Designing a minibinder against a Mycobacteriales nucleotidyl transferase domain

The site on this polymerase nucleotidyl transferase domain-containing protein from Mycobacteriales posed a problem of mixed chemistry. Aromatic and aliphatic side chains, which favor being buried, lay beside charged groups and loop backbone, which need water or a polar partner. A 94-residue minibinder had to accommodate both. No binder here was made or tested, and all structures and binding effects were predicted.

Target sequence: MRPGELLERYRDEVARLLARYPITRAWVFGSVARGNDRPDSDLDILIELTPNASFADYVGLDDDLAALLGCPVDVITTRELGSNDMLRRRVNRYRRRLEVAA

Starting binder: SLKAQEDGKAIFEFLKAVIESGDPQAAVKLMNAIIGFFSKEQLEDALRSFPGDKQEFYETLLEFEKLFGKYFNKKRKEVLKWMKDIMKEEAKNQ

Predicted starting complex, target first:
């Protein structure tokens, strides 16, 4: 099953998982956001952290998402975009908002 | 700051845990997490604020590099070198 299909199937579970982390906003980007993902594609996630987020709070989000979805997940933050022009351009060109549960 | 000290301590403890695991994938994931979470200024502040033995931190970075450095791309190698340089300076000054 493609990561985009997994993300749709587990949408509510993903939203609840993200709510357990110090995240204000989240997006999918890359092949899933473009609609051309393959079954062996990674799921690329961008997150915006709260100002008070600690490193320990952040570590493990990718593993938790991968365990939930059953596919490899790569997580980056909006902090990383500020220092990498090529990454920022690719991410900003195609990204789609994810729900974070209340 | 207490937040910077907490973050520095967490980096140190995760480095040690990955060394103990011997798992190259865990090492790559930890470097990705460091790069993705911190701005350069925030990472420097966390490293310089580390409340424990800074020589031990430096030696832990050397061991981490020895075990896992061959699995890192250019970006991870550059960040790790910069972290080592900072902790070498901090250990010298403690």
């Amino acid at each position: 099953m493609r990561p985009g299909e997994l993300l749709e199937r587990y949408r509510d579970e993903v939203a609840r998982l993200l709510a357990r982390y110090p995240i204000t906003r989240a997006w999918v980007f890359g092949s899933v956001a473009r609609g051309n993902d393959r079954p062996d594609s990674d799921l690329d996630i961008l997150i915006e952290l709260t100002p008070n987020a600690s490193f320990a709070d952040y570590v493990g989000l990718d593993d938790d998402l991968a365990a939930l979805l059953g596919c490899p997940v790569d997580v980056i933050t909006t902090r990383e975009l500020g220092s990498n022009d090529m990454l920022r351009r690719r991410v900003n060109r195609y990204r789609r908002r994810l729900e974070v549960a209340a | 700051s207490l937040k910077a000290q907490e973050d520095g301590k967490a980096i140190f403890e995760f480095l040690k845990a990955v060394i103990e695991s011997g798992d190259p994938q865990a090492a790559v994931k930890l470097m990705n997490a460091i790069i993705g979470f911190f701005s350069k200024e925030q990472l420097e502040d966390a490293l310089r604020s580390f409340p424990g033995d800074k020589q031990e931190f430096y030696e832990t970075l050397l061991e981490f590099e020895k075990l896992f450095g061959k699995y890192f791309n250019k970006k991870r190698k550059e960040v790790l070198k910069w972290m080592k340089d900072i902790m070498k300076e901090e250990a010298k000054n403690q």

In the starting model, the binder's first two helices and the loop after them gathered around the target's Phe55. Each round was compared with the incumbent, the best design up to that point.

In round 1, leucine in place of Ala33 kept predicted affinity at the incumbent's baseline. In the binder's second helix, alanine lay against the target's Phe55 and Tyr58. Leucine also reached Val59, but the extra contact brought no clear benefit, and it was not kept.

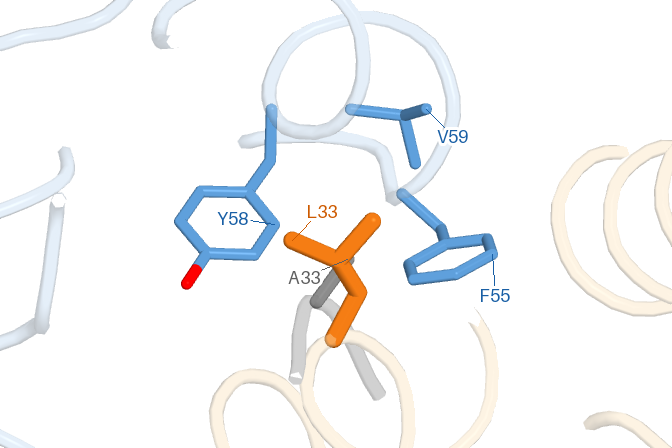
Leucine in place of Ala33 near the target's Phe55, Tyr58 and Val59, with the old side chain gray, the new one orange and target residues blue. Only one of the repeated predictions is pictured each time, with dashes for its possible hydrogen bonds; the text goes by what most predictions agree on, which may be fewer bonds.

For predicted binding, lysine in place of Ile34 in round 2 was very harmful. This second-helix isoleucine had rested on the target's Phe55, and the variant could not be placed reliably on the target. A charged side chain probably suited that nonpolar pocket poorly.

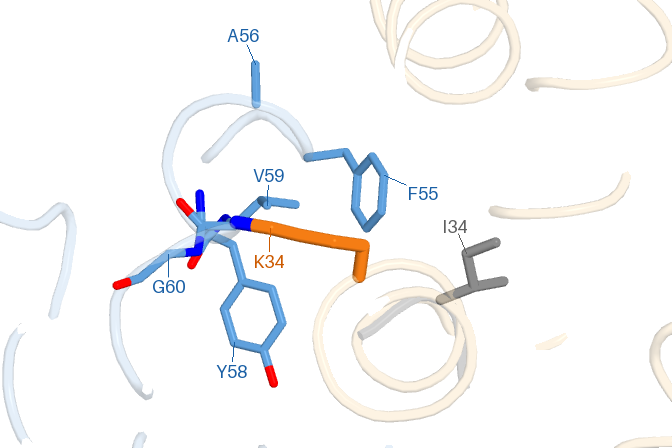
Lysine in place of Ile34, overlaid on the earlier pose, near the target's Phe55, Tyr58 and Val59.

The round 3 variant, with leucine in place of Phe38, was set against the incumbent, and its modelled binding was far inferior. From the loop after the second helix, Phe38 had touched the target's Phe55. Leucine gave no dependable complex, suggesting that hydrophobicity could not stand in for the ring's size and shape.

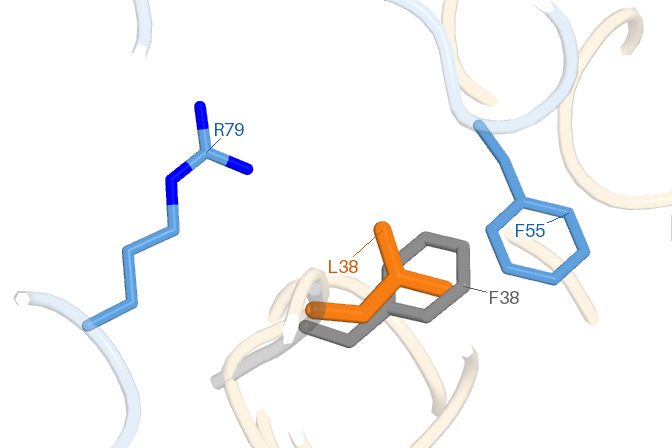
Leucine in place of Phe38, overlaid on the earlier pose, near the target's Phe55 and Arg79.

Round 4 combined tyrosine in place of Phe14, asparagine in place of Gly36 and methionine in place of Gln42, and was predicted to bind probably more tightly than the incumbent. In the first helix, tyrosine preserved the contacts with the target's Phe55 and Val59. Asn36, in the second, retained glycine's backbone hydrogen bond to the target's Thr77. In the third, methionine settled against the target's Arg79, which glutamine had only grazed. That packing may have helped, but no substitution could be credited individually. All three were carried forward.

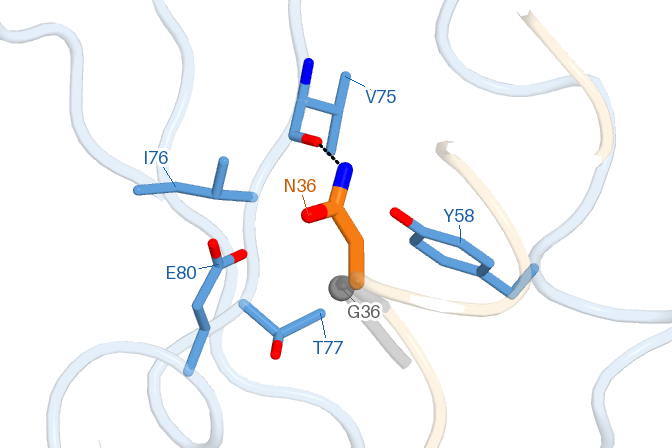
Asparagine in place of Gly36 near the target's Tyr58, Thr77 and Glu80.

Given aspartate in place of Ser39 in round 5, the model expected essentially unaltered binding. Neither residue made lasting contact with the target from this loop position, which may explain why the charge mattered little. Serine stayed.

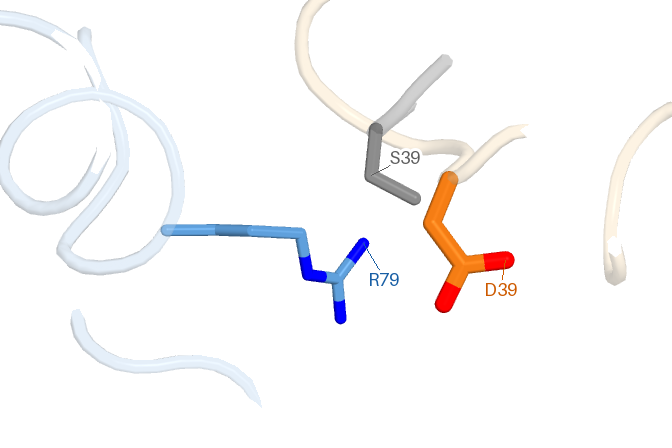
Aspartate in place of Ser39 near the target's Arg79.

Round 6 tried leucine in place of Phe38 on the current incumbent, and it underperformed by a wide margin in predicted binding. Leucine did touch the target's Phe55 this time, but the interface shifted. The binder's Tyr14 and Leu30 lost that ring while Ala10 gained it. Binder Lys3 moved its hydrogen bond from the backbone of target Ala53 to that of Asn52, and binder Asp7 gained one to the backbone of target Ala56. Phe38 apparently helped seat the whole pocket.

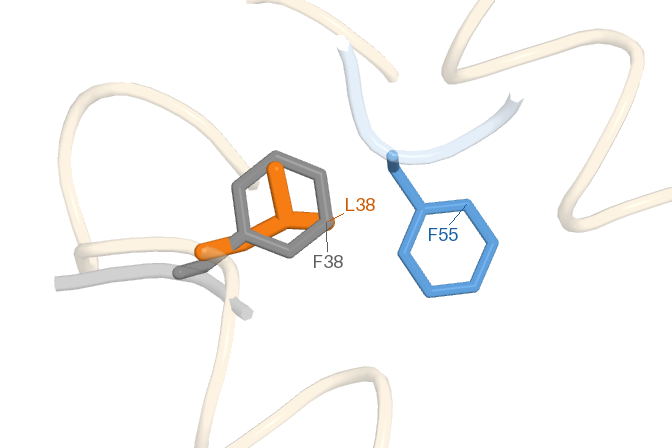
Leucine in place of Phe38 beside the target's Phe55.

In round 7, aspartate in place of Phe38 sharply lowered predicted affinity relative to the incumbent. No credible binding arrangement emerged. Aspartate, like leucine, lacked the ring that had met the target's Phe55, and it also brought charge into nonpolar surroundings.

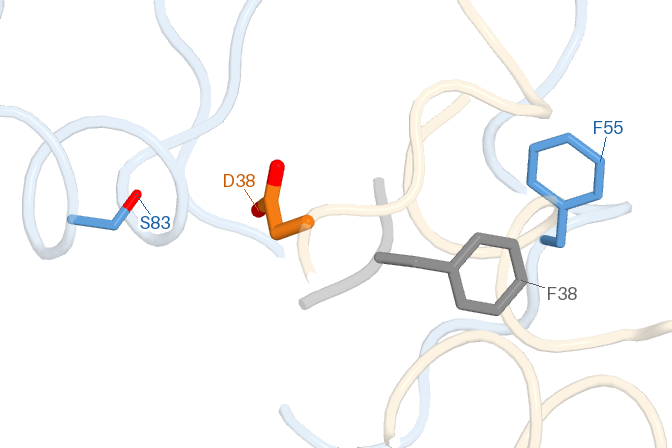
Aspartate in place of Phe38, overlaid on the earlier pose, near the target's Phe55 and Ser83.

Glutamine in place of Lys29, in round 8, was severely harmful to modelled binding. From the second helix, lysine had formed a salt bridge with the target's Asp63, and without it the binder's placement became uncertain. Glutamine is polar but neutral, so this acidic patch seemed to call for a positive charge.

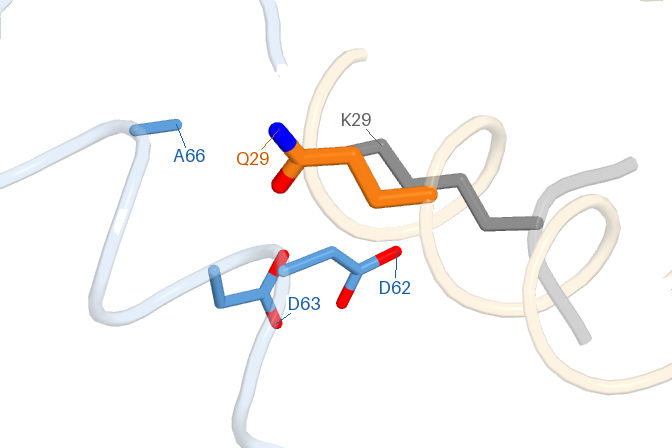
Glutamine in place of Lys29 near the target's Asp62 and Asp63.

With leucine in place of Ile11, the round 9 variant was indistinguishable from the incumbent in predicted binding. Both isomers pressed against the target's Phe55 from the first helix, so the exact branching appeared unimportant. Isoleucine was retained.

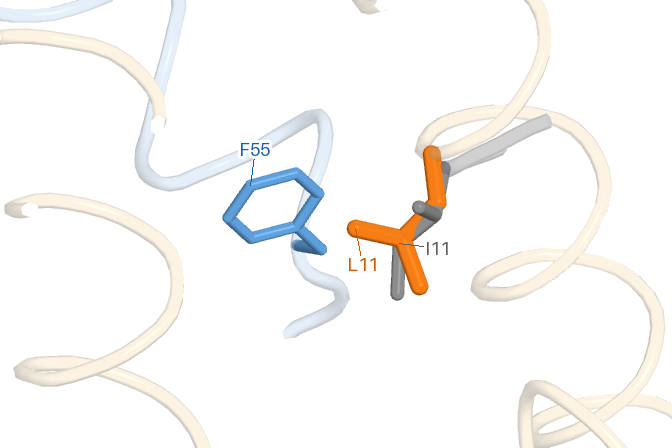
Leucine in place of Ile11 beside the target's Phe55.

Round 10, asparagine in place of Phe37, was predicted to be probably much looser than the incumbent. At the end of the second helix, Phe37 had nestled among the target's Leu49, Ser54, Phe55 and Tyr58, while its backbone hydrogen-bonded to Arg79. The variant yielded no trustworthy complex, presumably because a small amide could not fill that largely nonpolar space.

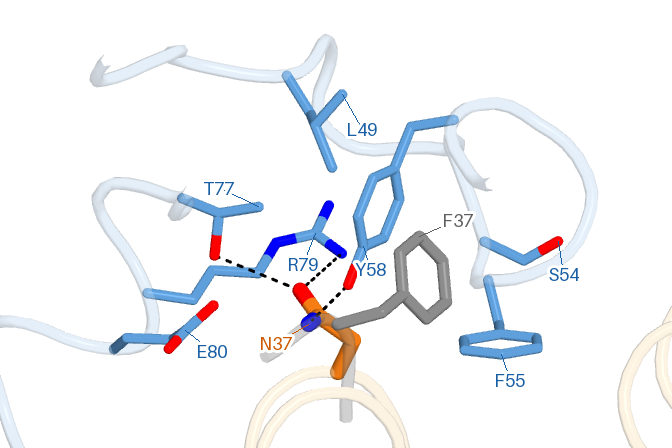
Asparagine in place of Phe37 near the target's Leu49, Phe55, Tyr58 and Arg79.

Given methionine in place of Lys3 in round 11, the model expected little change in binding. Near the start of the first helix, lysine had touched the target's Asn52 and hydrogen-bonded to the backbone of Ala53. Methionine gave up that bond but lay against Asn52 and Ser54, perhaps an even trade. Lysine remained.

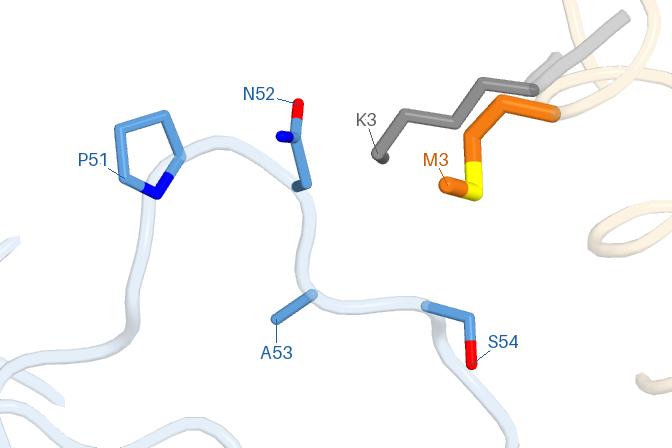
Methionine in place of Lys3 near the target's Asn52, Ala53 and Ser54.

Leucine in place of Phe37, in round 12, fell far short of the incumbent in computed binding. As with asparagine, the model could not settle on a complex. Since leucine is hydrophobic, the space between the target's Leu49, Phe55 and Tyr58 seemed to require a large, flat ring.

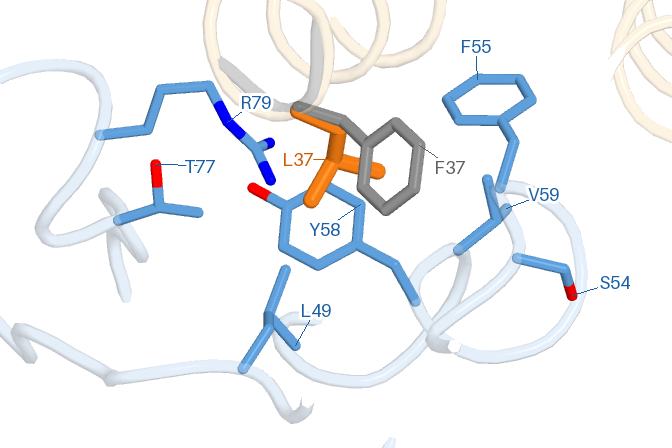
Leucine in place of Phe37, overlaid on the earlier pose, near the target's Leu49, Phe55 and Tyr58.

In round 13, aspartate in place of Tyr14 greatly lowered predicted affinity. Tyrosine, like phenylalanine before it, had covered the target's Phe55 and Val59. Aspartate left the binding geometry unresolved, plausibly because it was too short and too polar for that surface.

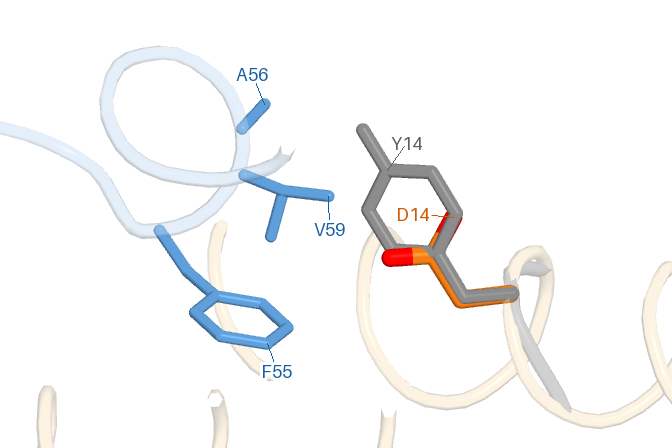
Aspartate in place of Tyr14, overlaid on the earlier pose, near the target's Phe55, Ala56 and Val59.

Round 14 returned to leucine in place of Ala33, which was beneficial for predicted binding. In this incumbent, alanine touched only the target's Phe55. Leucine extended to Tyr58, Val59 and Asp62 as well, and the binder's Asn36 gained contact with the target's Tyr58. The same substitution had been neutral in round 1, so its value apparently depended on the round 4 changes, though on which was unclear. Leu33 was carried forward.

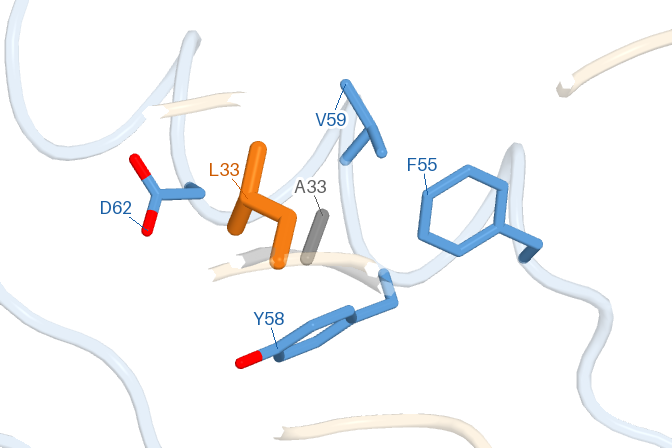
Leucine in place of Ala33 near the target's Phe55, Tyr58, Val59 and Asp62.

The round 15 variant, asparagine in place of Glu6, showed modelled binding indistinguishable from the incumbent's. This first-helix glutamate had merely brushed the target's Ser54, and asparagine made no persistent contact, so little seemed at stake. Glutamate stayed.

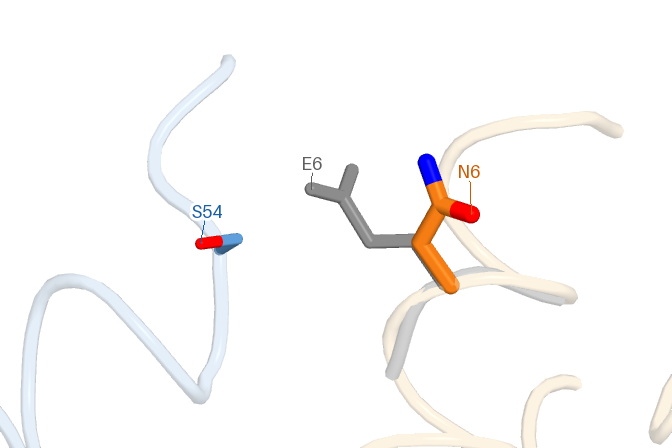
Asparagine in place of Glu6 near the target's Ser54.

Round 16 brought phenylalanine in place of Lys3, histidine in place of Glu6 and tyrosine in place of Met42, and was predicted to be probably far looser than the incumbent. The original binder residues had met the target at Asn52 and Ala53, faintly at Ser54, and at Arg79, respectively. No reliable complex formed. Rigid rings may have crowded these edges, but blame could not be assigned to any one substitution.

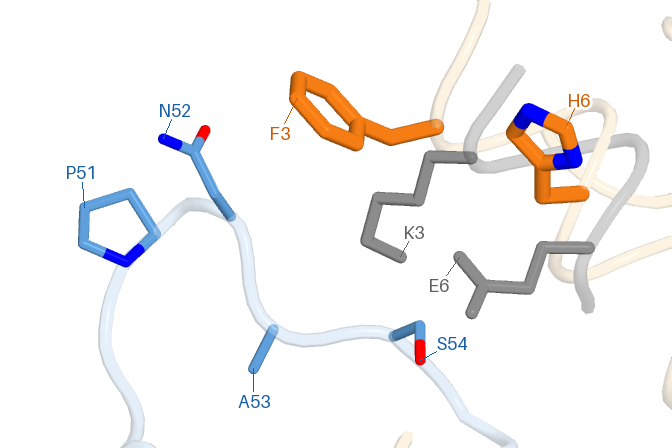
Phenylalanine in place of Lys3 and histidine in place of Glu6 near the target's Pro51, Asn52, Ala53 and Ser54.

Given glutamate in place of Lys40 in round 17, the model expected improved binding. Neither residue engaged the target consistently from this third-helix position, so the contacts did not explain the gain. The charge reversal may have acted through longer-range electrostatics or the binder's own helix. Glu40 was kept.

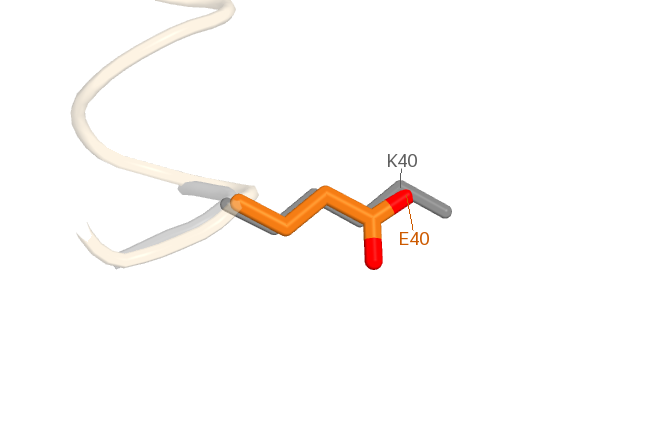
Glutamate in place of Lys40, with no target residue close enough to draw.

That variant was the best overall, with a confidently modelled interface and predicted binding far better than the start's. It carried Tyr14, Leu33, Asn36, Glu40 and Met42.

Final binder: SLKAQEDGKAIFEYLKAVIESGDPQAAVKLMNLIINFFSEEMLEDALRSFPGDKQEFYETLLEFEKLFGKYFNKKRKEVLKWMKDIMKEEAKNQ

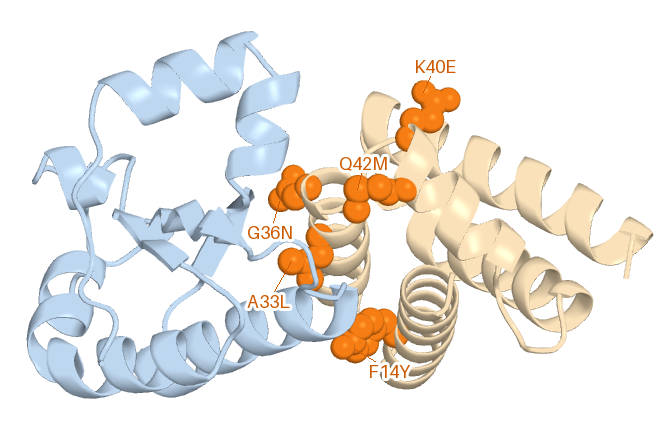
The final complex, with the target pale blue, the binder pale orange and side chains that differ from the start as orange spheres.

Overall, the predictions favored a close-fitting nonpolar enclosure for the target's Phe55, built from binder positions 11, 14, 30, 33, 34, 37 and 38. They favored phenylalanine at 37 and 38, an aromatic ring at 14, isoleucine at 34, either isoleucine or leucine at 11 and, alongside the round 4 substitutions, leucine at 33. Around that core they favored lysine at 29, which in the final model paired with the target's Asp62 and Asp74 and hydrogen-bonded to the backbone of Val73. The binder's Asp7 held a hydrogen bond to the backbone of target Phe55 but was never varied. Positions 3, 6 and 39 tolerated the single substitutions tried, and glutamate was preferred at 40. The changes to avoid were charge in the nonpolar core, smaller side chains at 37 or 38, loss of the positive charge at 29, and the combination of rings at 3, 6 and 42.